Side-chain variants of a minibinder against PhoB

The starting design was a 67-residue minibinder that paired its first strand with a strand of the bacterial phosphate regulon transcriptional regulatory protein PhoB and rested against a neighbouring helix. All structures and outcomes described here were predicted by computation, and binding was never measured.

Target sequence: MSQLGEENISAIPVIIVSVRNNEEDIVSGLEAGADDYITKPFNPRVLAARVRALLRRYRRGLSEGEEVLTFNDLVIHPGRREVLYKKVPVKLTYSEFCILHLLARRPGWAFTRYRIVDAVRGENHVVTERAVDVQIVGLRKKLGDAGTCIKTVRGVGYTFKE

Starting binder sequence: QYFDFNGFPADTFRLYIEPDEKYPNVARLRLEDEDGKEEIAYMLFFDDGDAPYIPEDYYKELEAANQ

Structure prediction before any mutation:
Amino acid sequence: MSQLGEENISAIPVIIVSVRNNEEDIVSGLEAGADDYITKPFNPRVLAARVRALLRRYRRGLSEGEEVLTFNDLVIHPGRREVLYKKVPVKLTYSEFCILHLLARRPGWAFTRYRIVDAVRGENHVVTERAVDVQIVGLRKKLGDAGTCIKTVRGVGYTFKE
Amino acid sequence: QYFDFNGFPADTFRLYIEPDEKYPNVARLRLEDEDGKEEIAYMLFFDDGDAPYIPEDYYKELEAANQ
Repeated sequence: MSQLGEENISAIPVIIVSVRNNEEDIVSGLEAGADDYITKPFNPRVLAARVRALLRRYRRGLSEGEEVLTFNDLVIHPGRREVLYKKVPVKLTYSEFCILHLLARRPGWAFTRYRIVDAVRGENHVVTERAVDVQIVGLRKKLGDAGTCIKTVRGVGYTFKE
Repeated sequence: QYFDFNGFPADTFRLYIEPDEKYPNVARLRLEDEDGKEEIAYMLFFDDGDAPYIPEDYYKELEAANQ
């Protein structure tokens, strides 16, 4: 069922590169679905490190033994980067998928924004904790009724509750 | 031959990042500006953290020469 031609997942990492450097433009770009935002001018080695980090996370998801996670009508296929709700594909960005998968692997655990940044973005510390909040908002919206499974732990971060 | 993405003329562009199927230290970068125009470049990663950018036409010439 879940492995037959499910091709609606947009998992290609994308970075916005822009001369626009104010917080509103950065947040807007991330809300539109970008996985990272880099302002011009930038250090080329920093860009390379961010590209490498995104590729490593992408490849790790493909190469790791991937346990399918099922929570009532919500199914997460990590090996295919696929999420189904009531058997309908839910289109998530790469970062949104990674956050959902991280939380869903440990239901009931509270993850701080810092831990989420560290697990999703790798060792690149340029990503802010605010970026996590933006990703969670988009993730909840895309999950519809299933978005209630992602709970805010006030003052701490986020958790997944069945 | 290297490209400088800081010198790329678009004020804003999206950089789509795809792993190369042939070389594990290569990423295919698809640049898309605000008008939807695209350009392809390749980034090669080395152990010292250097990562030169190679234009698509140059990368294809290297591939052909290695056959």

Binder residues 11 to 17 ran antiparallel to target residues Pro13 to Val19. The binder's opening loop met the target's Lys40 to Phe42, while other side chains faced the target helix from Pro44 to Arg59. Each trial was compared with the baseline, the best design up to that point.

Trial 1 changed the binder's threonine 12 to tyrosine, isoleucine 17 to tryptophan and tyrosine 53 to valine. On the target, Thr12 had hydrogen-bonded to Ser18 and Arg20, Ile17 had nestled against Ile15, Val51 and Leu55, and Tyr53 had bonded to the Pro44 backbone. The variant ranked lower. It could not be placed reliably, perhaps because larger rings crowded the paired strands, although no single mutation could be blamed.

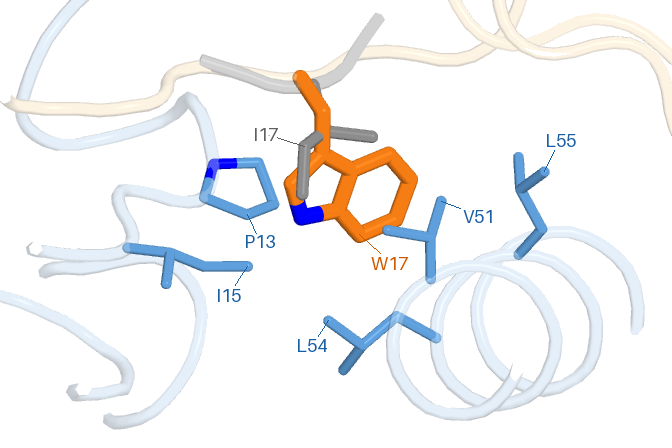
Isoleucine 17 to tryptophan near target Ile15, Val51 and Leu55, with the old side chain gray, the new one orange and target residues blue. Each close-up shows one of several predicted models, with close polar atoms joined by dashes; the text goes by what most predictions agree on, which may be fewer bonds.

In trial 2, the mutation was arginine 14 to lysine, at a strand position touching the target's Val14. Predicted affinity held steady. Lysine kept that contact, probably because both side chains have long aliphatic stems. The binder shifted, and its Ile17 now also leaned on target Pro13.

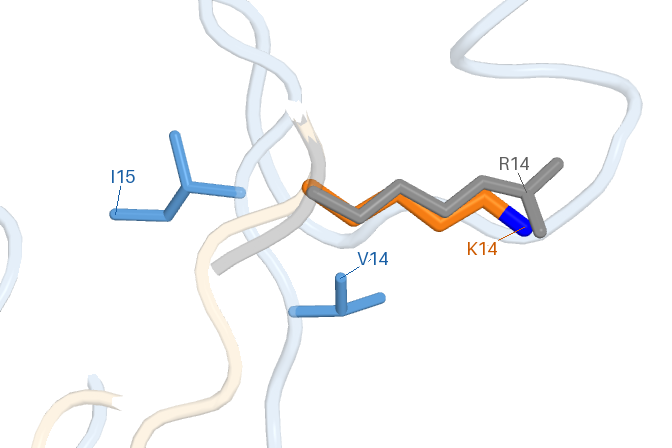
Arginine 14 to lysine beside target Val14 and Ile15, with the old binder superimposed on the new pose.

Trial 3 combined aspartate 11 to proline, phenylalanine 45 to valine and aspartate 48 to isoleucine. Asp11 had contacted the target's Val19, Phe45 had covered its Val51, Arg52 and Leu55, and Asp48 had no regular partner. The rank was essentially unchanged. Pro11 retained the backbone hydrogen bond with Val19, Val45 reached only Arg52, and Ile48 grazed that arginine. The ring at position 45 therefore seemed dispensable.

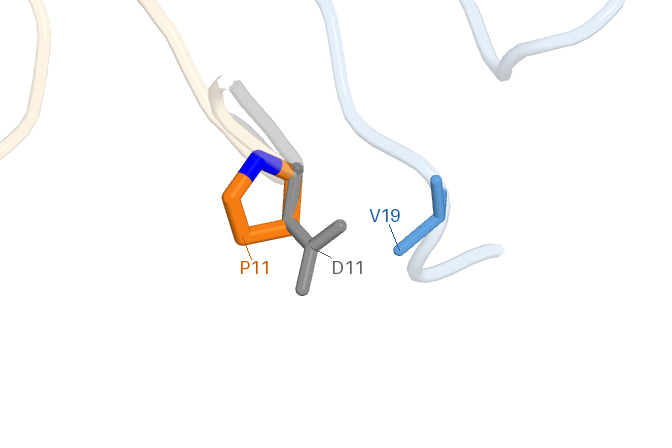
Aspartate 11 to proline beside target Val19.

Trial 4 took tyrosine 16 to phenylalanine, where the ring lay on the target's Ile12 and Val14. The design ranked level with the baseline. Both contacts persisted, suggesting that the hydroxyl contributed little.

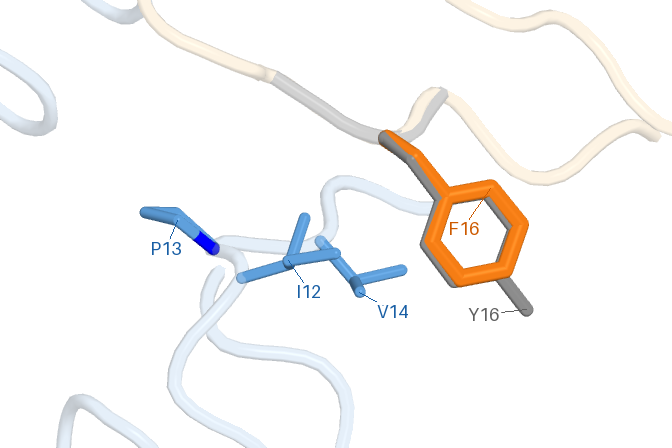
Tyrosine 16 to phenylalanine near target Ile12, Pro13 and Val14.

Trial 5 changed aspartate 11 to valine, proline 19 to glutamate and phenylalanine 46 to aspartate. On the target, Asp11 had met Val19, Pro19 had rested on Leu55 and Tyr58, and Phe46 had brushed Arg52. Predicted affinity stayed about the same. Val11 kept Val19 and added target Ser18 and Arg20, while Asp46 made no lasting contact. Glu19 exchanged proline's packing for a salt bridge with target Arg59, so gains and losses may have cancelled.

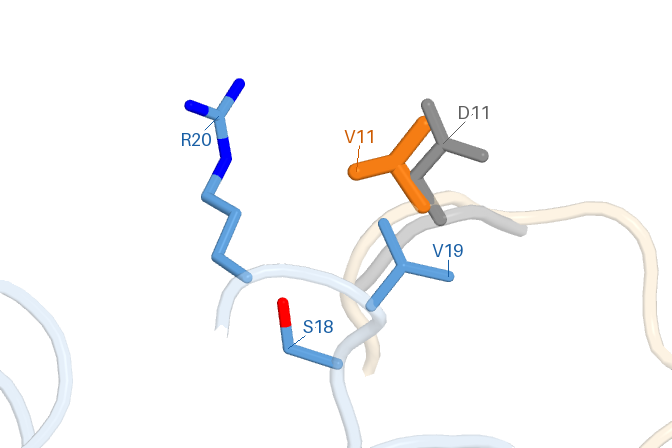
Aspartate 11 to valine near target Ser18, Val19 and Arg20.

Trial 6 changed tyrosine 16 to glycine, again opposite the target's Ile12 and Val14. Predicted affinity fell, and no dependable binding arrangement emerged. Since phenylalanine had been tolerated, the likely cause was the missing ring, together with glycine's poor tendency to form strands.

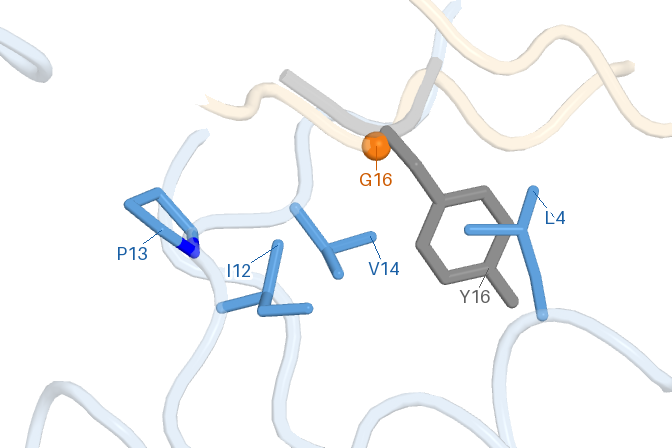
Tyrosine 16 to glycine near target Leu4, Ile12 and Val14.

Trial 7 brought together threonine 12 to tyrosine, phenylalanine 13 to isoleucine and alanine 27 to glycine. Thr12 had bonded to the target's Ser18 and Arg20, Phe13 had paired with its Val17, and Ala27 had lightly touched its Val51 and Leu55. This design ranked far lower, with its position on PhoB uncertain. Tyr12 had now featured in two losses and may have fitted poorly, but it was never tested alone.

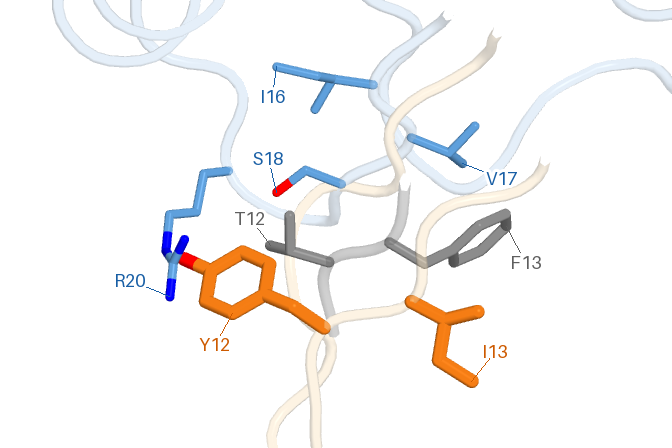
Threonine 12 to tyrosine and phenylalanine 13 to isoleucine, overlaid on the earlier pose near target Val17, Ser18 and Arg20.

In trial 8, the mutations were threonine 12 to isoleucine, isoleucine 17 to serine and proline 24 to tryptophan. Thr12 had engaged target Ser18 and Arg20, Ile17 had occupied the patch formed by target Ile15, Val51 and Leu55, and the Pro24 backbone had bonded to target Arg59. Predicted affinity fell sharply, leaving no trustworthy model of the complex. Losing threonine's hydroxyl and putting a small polar residue against a hydrophobic patch were both plausible causes.

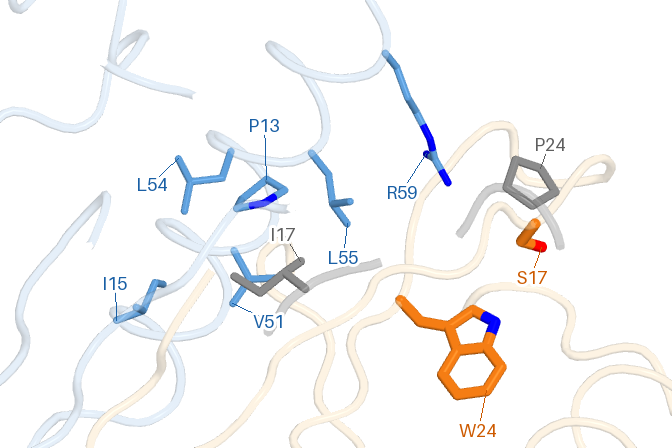
Isoleucine 17 to serine and proline 24 to tryptophan, overlaid on the earlier pose near target Ile15, Val51, Leu55 and Arg59.

Trial 9 changed isoleucine 17 to valine over the same patch. The ranking hardly moved. Valine preserved the packing and the backbone bond to target Pro13, and the binder's Glu18 came against target Ile12. A slightly smaller branched hydrophobic residue apparently sufficed.

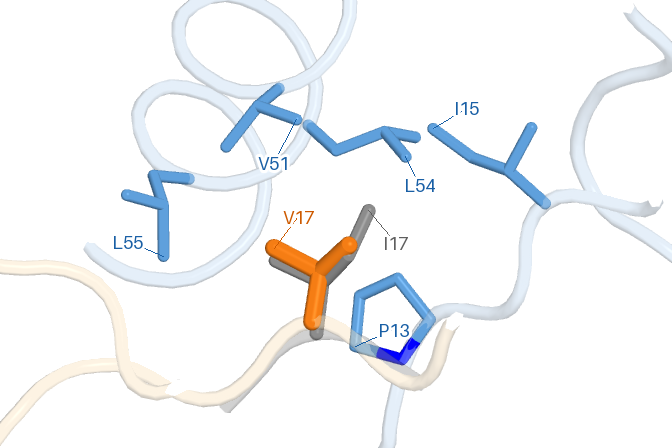
Isoleucine 17 to valine near target Ile15, Val51 and Leu55, with the old binder superimposed on the new pose.

Trial 10 converted phenylalanine 45 to glutamate, in the loop covering the target's Val51, Arg52 and Leu55. Predicted affinity rose, and this variant replaced the starting design as the baseline. Glu45 lay along Arg52 and formed a salt bridge with it, while the binder's Tyr53 gained packing against target Ala48 and a hydrogen bond to its backbone. A complementary charge probably suited this arginine better than phenylalanine or valine had.

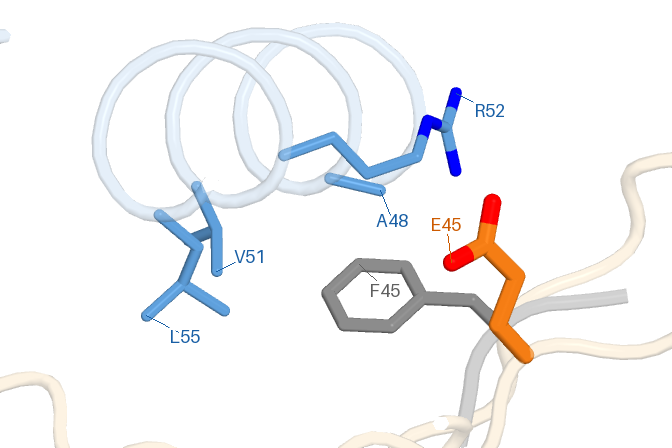
Phenylalanine 45 to glutamate near target Ala48, Val51, Arg52 and Leu55.

Trial 11 changed aspartate 20 to serine, at a loop position without a consistent target contact. It ranked alongside the baseline. Serine found no partner either, which probably explained the indifference.

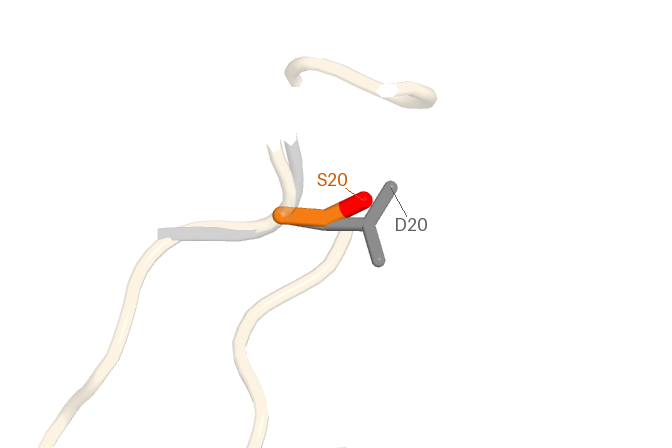
Aspartate 20 to serine, with the old binder superimposed on the new pose and no target residue near enough to draw.

Trial 12 took phenylalanine 13 to tyrosine, opposite the target's Val17. There was no appreciable change in predicted affinity. Tyr13 maintained the packing and backbone bond, so either ring seemed acceptable, although the binder shifted and its Tyr53 let go of target Pro44 and Ala48.

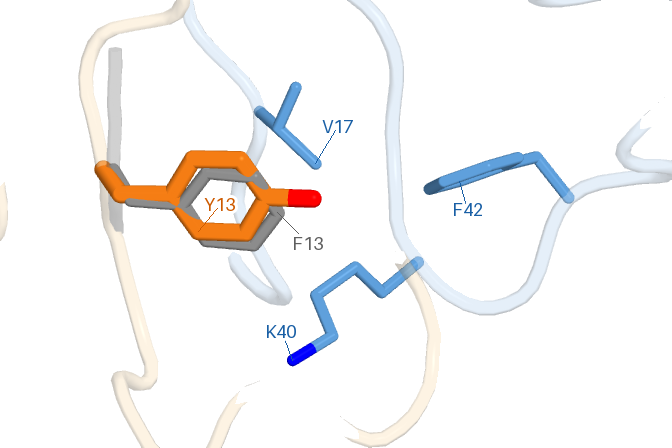
Phenylalanine 13 to tyrosine near target Val17, Lys40 and Phe42.

Trial 13 changed asparagine 6 to aspartate, glutamate 18 to methionine and glutamate 45 to tryptophan. On the target, Asn6 had touched Pro41 and bonded to the Phe42 backbone, Glu18 had met Ile12, and Glu45 had paired with Arg52. The result ranked lower. In a shifted pose, Asp6 and Trp45 had no stable partners, Met18 only skimmed Ile12, and the binder's Tyr53 lost its helix contacts. The missing polar interactions were a likely cause, though their effects could not be separated.

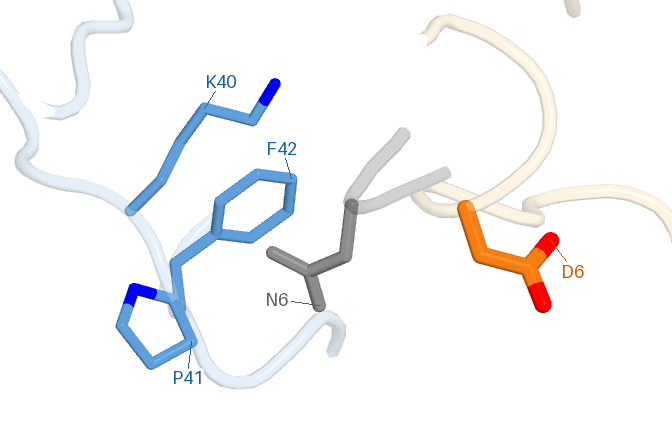
Asparagine 6 to aspartate near target Lys40, Pro41 and Phe42.

Trial 14 lengthened aspartate 11 to glutamate, next to the target's Val19. Predicted affinity was much as before. The packing and backbone bond survived, and because proline and valine had also kept that bond, this position appeared to act mainly through its backbone.

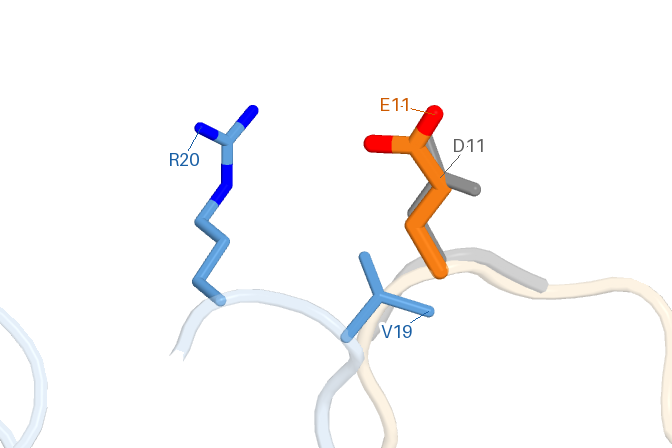
Aspartate 11 to glutamate near target Val19 and Arg20, with the old binder superimposed on the new pose.

Trial 15 combined phenylalanine 5 to proline, aspartate 20 to serine and aspartate 47 to lysine. Phe5 had sat against the target's Phe42 and Leu47, whereas neither aspartate had a steady partner. The variant ranked higher and became the baseline. Pro5 touched the same residues, Ser20 and Lys47 stayed free of the target, and the binder's Glu34 lost its salt bridge to target Arg20. These contacts did not explain the gain, although proline may have stiffened the loop.

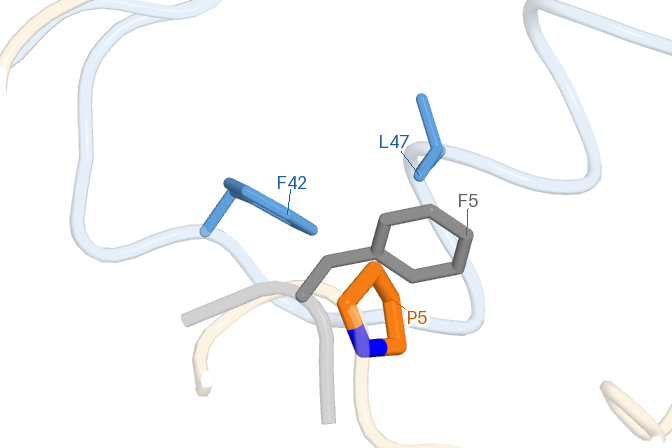
Phenylalanine 5 to proline beside target Phe42 and Leu47.

Trial 16 changed proline 24 to tryptophan, where the backbone had bonded to the target's Arg59. The rank remained comparable. Trp24 made only glancing contact with Arg59, suggesting that the bond mattered little and that the loss in trial 8 owed more to positions 12 or 17.

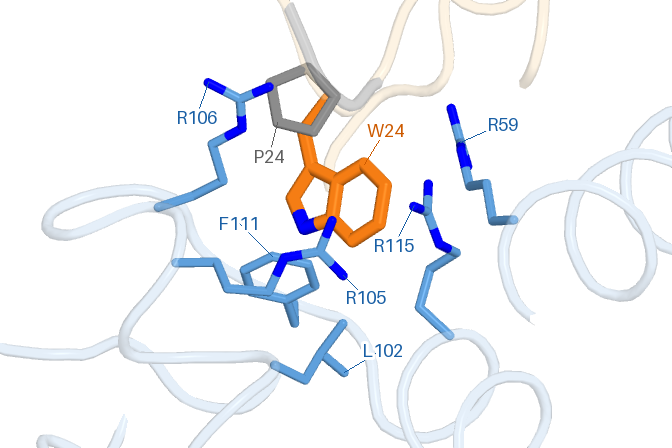
Proline 24 to tryptophan near target Arg59, Arg106 and Phe111, with the old binder superimposed on the new pose.

Trial 17 changed leucine 15 to lysine, proline 19 to glycine and glycine 49 to alanine. Leu15 had pressed against the target's Ile15 and Leu47, and Pro19 against its Leu55 and Tyr58, while Gly49 had no persistent contact. Predicted affinity fell steeply, and the binder could not be positioned with confidence. A charge on a hydrophobic surface was the likeliest problem, possibly compounded by a more flexible strand end.

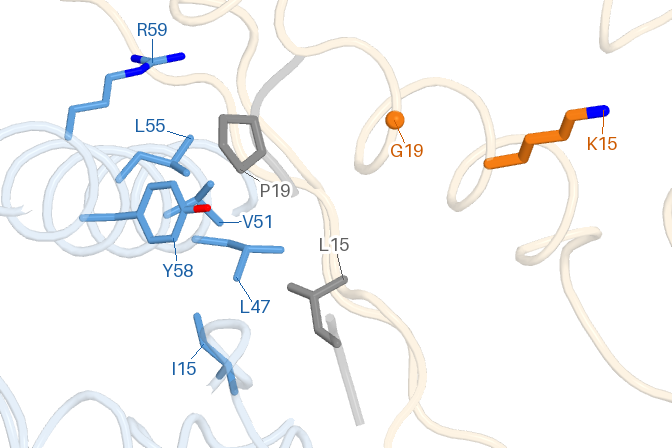
Leucine 15 to lysine and proline 19 to glycine, overlaid on the earlier pose near target Ile15, Leu47, Leu55 and Tyr58.

Trial 18 changed tyrosine 53 to valine. The tyrosine had lain against the target's Pro44, Leu47 and Ala48, hydrogen-bonding to the backbones of Pro44 and Ala48. The variant ranked lower. Val53 made no sustained contact, and the binder's Met43 left target Ala48 and Val51. Valine presumably lacked the necessary reach and hydroxyl, and new backbone bonds from binder Ser20 and Tyr23 to target Arg59 did not compensate.

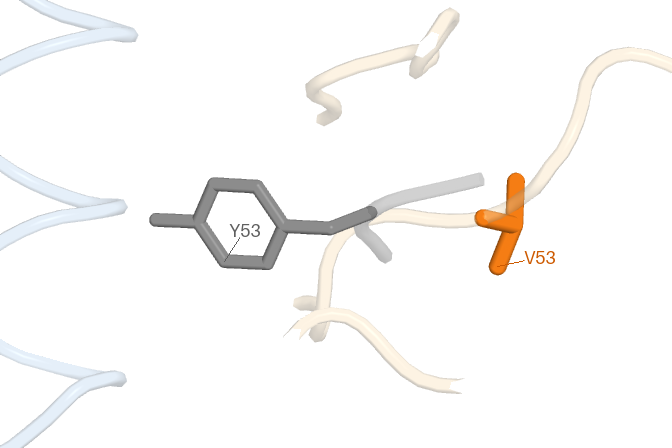
Tyrosine 53 to valine, with the old binder superimposed on the new pose and no target residue near enough to draw.

The best design was that of trial 15, carrying Pro5, Ser20, Glu45 and Lys47. It ranked far higher than the start, and its interface was predicted with confidence.

Final binder sequence: QYFDPNGFPADTFRLYIEPSEKYPNVARLRLEDEDGKEEIAYMLEFKDGDAPYIPEDYYKELEAANQ

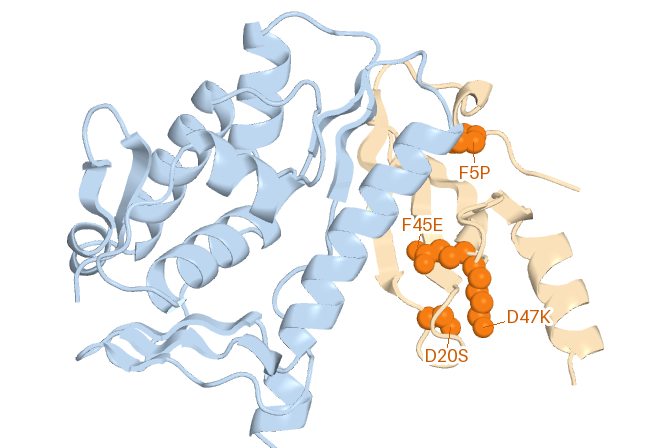
The final complex, with the target pale blue, the binder pale orange and side chains that differ from the start as orange spheres.

Overall, the predictions favored a binder strand paired with PhoB through the backbones of positions 11, 13, 15 and 17. Position 11 accepted varied side chains, 13 and 16 took either phenylalanine or tyrosine, and 17 took isoleucine or valine. Binder Thr12, Leu15 and the loop residue Asn6 seemed worth keeping, though they were altered only in combinations. Against the target helix, the preferred residues were tyrosine at binder position 53 and glutamate at 45, which stayed against target Arg52 in the final model, albeit without the salt bridge. Proline fitted at position 5, but shared its gain with two other mutations. The predictions disfavored glycine at 16 and valine at 53 and, less certainly, a charge at 15, a polar or very bulky residue at 17, and larger side chains at 12.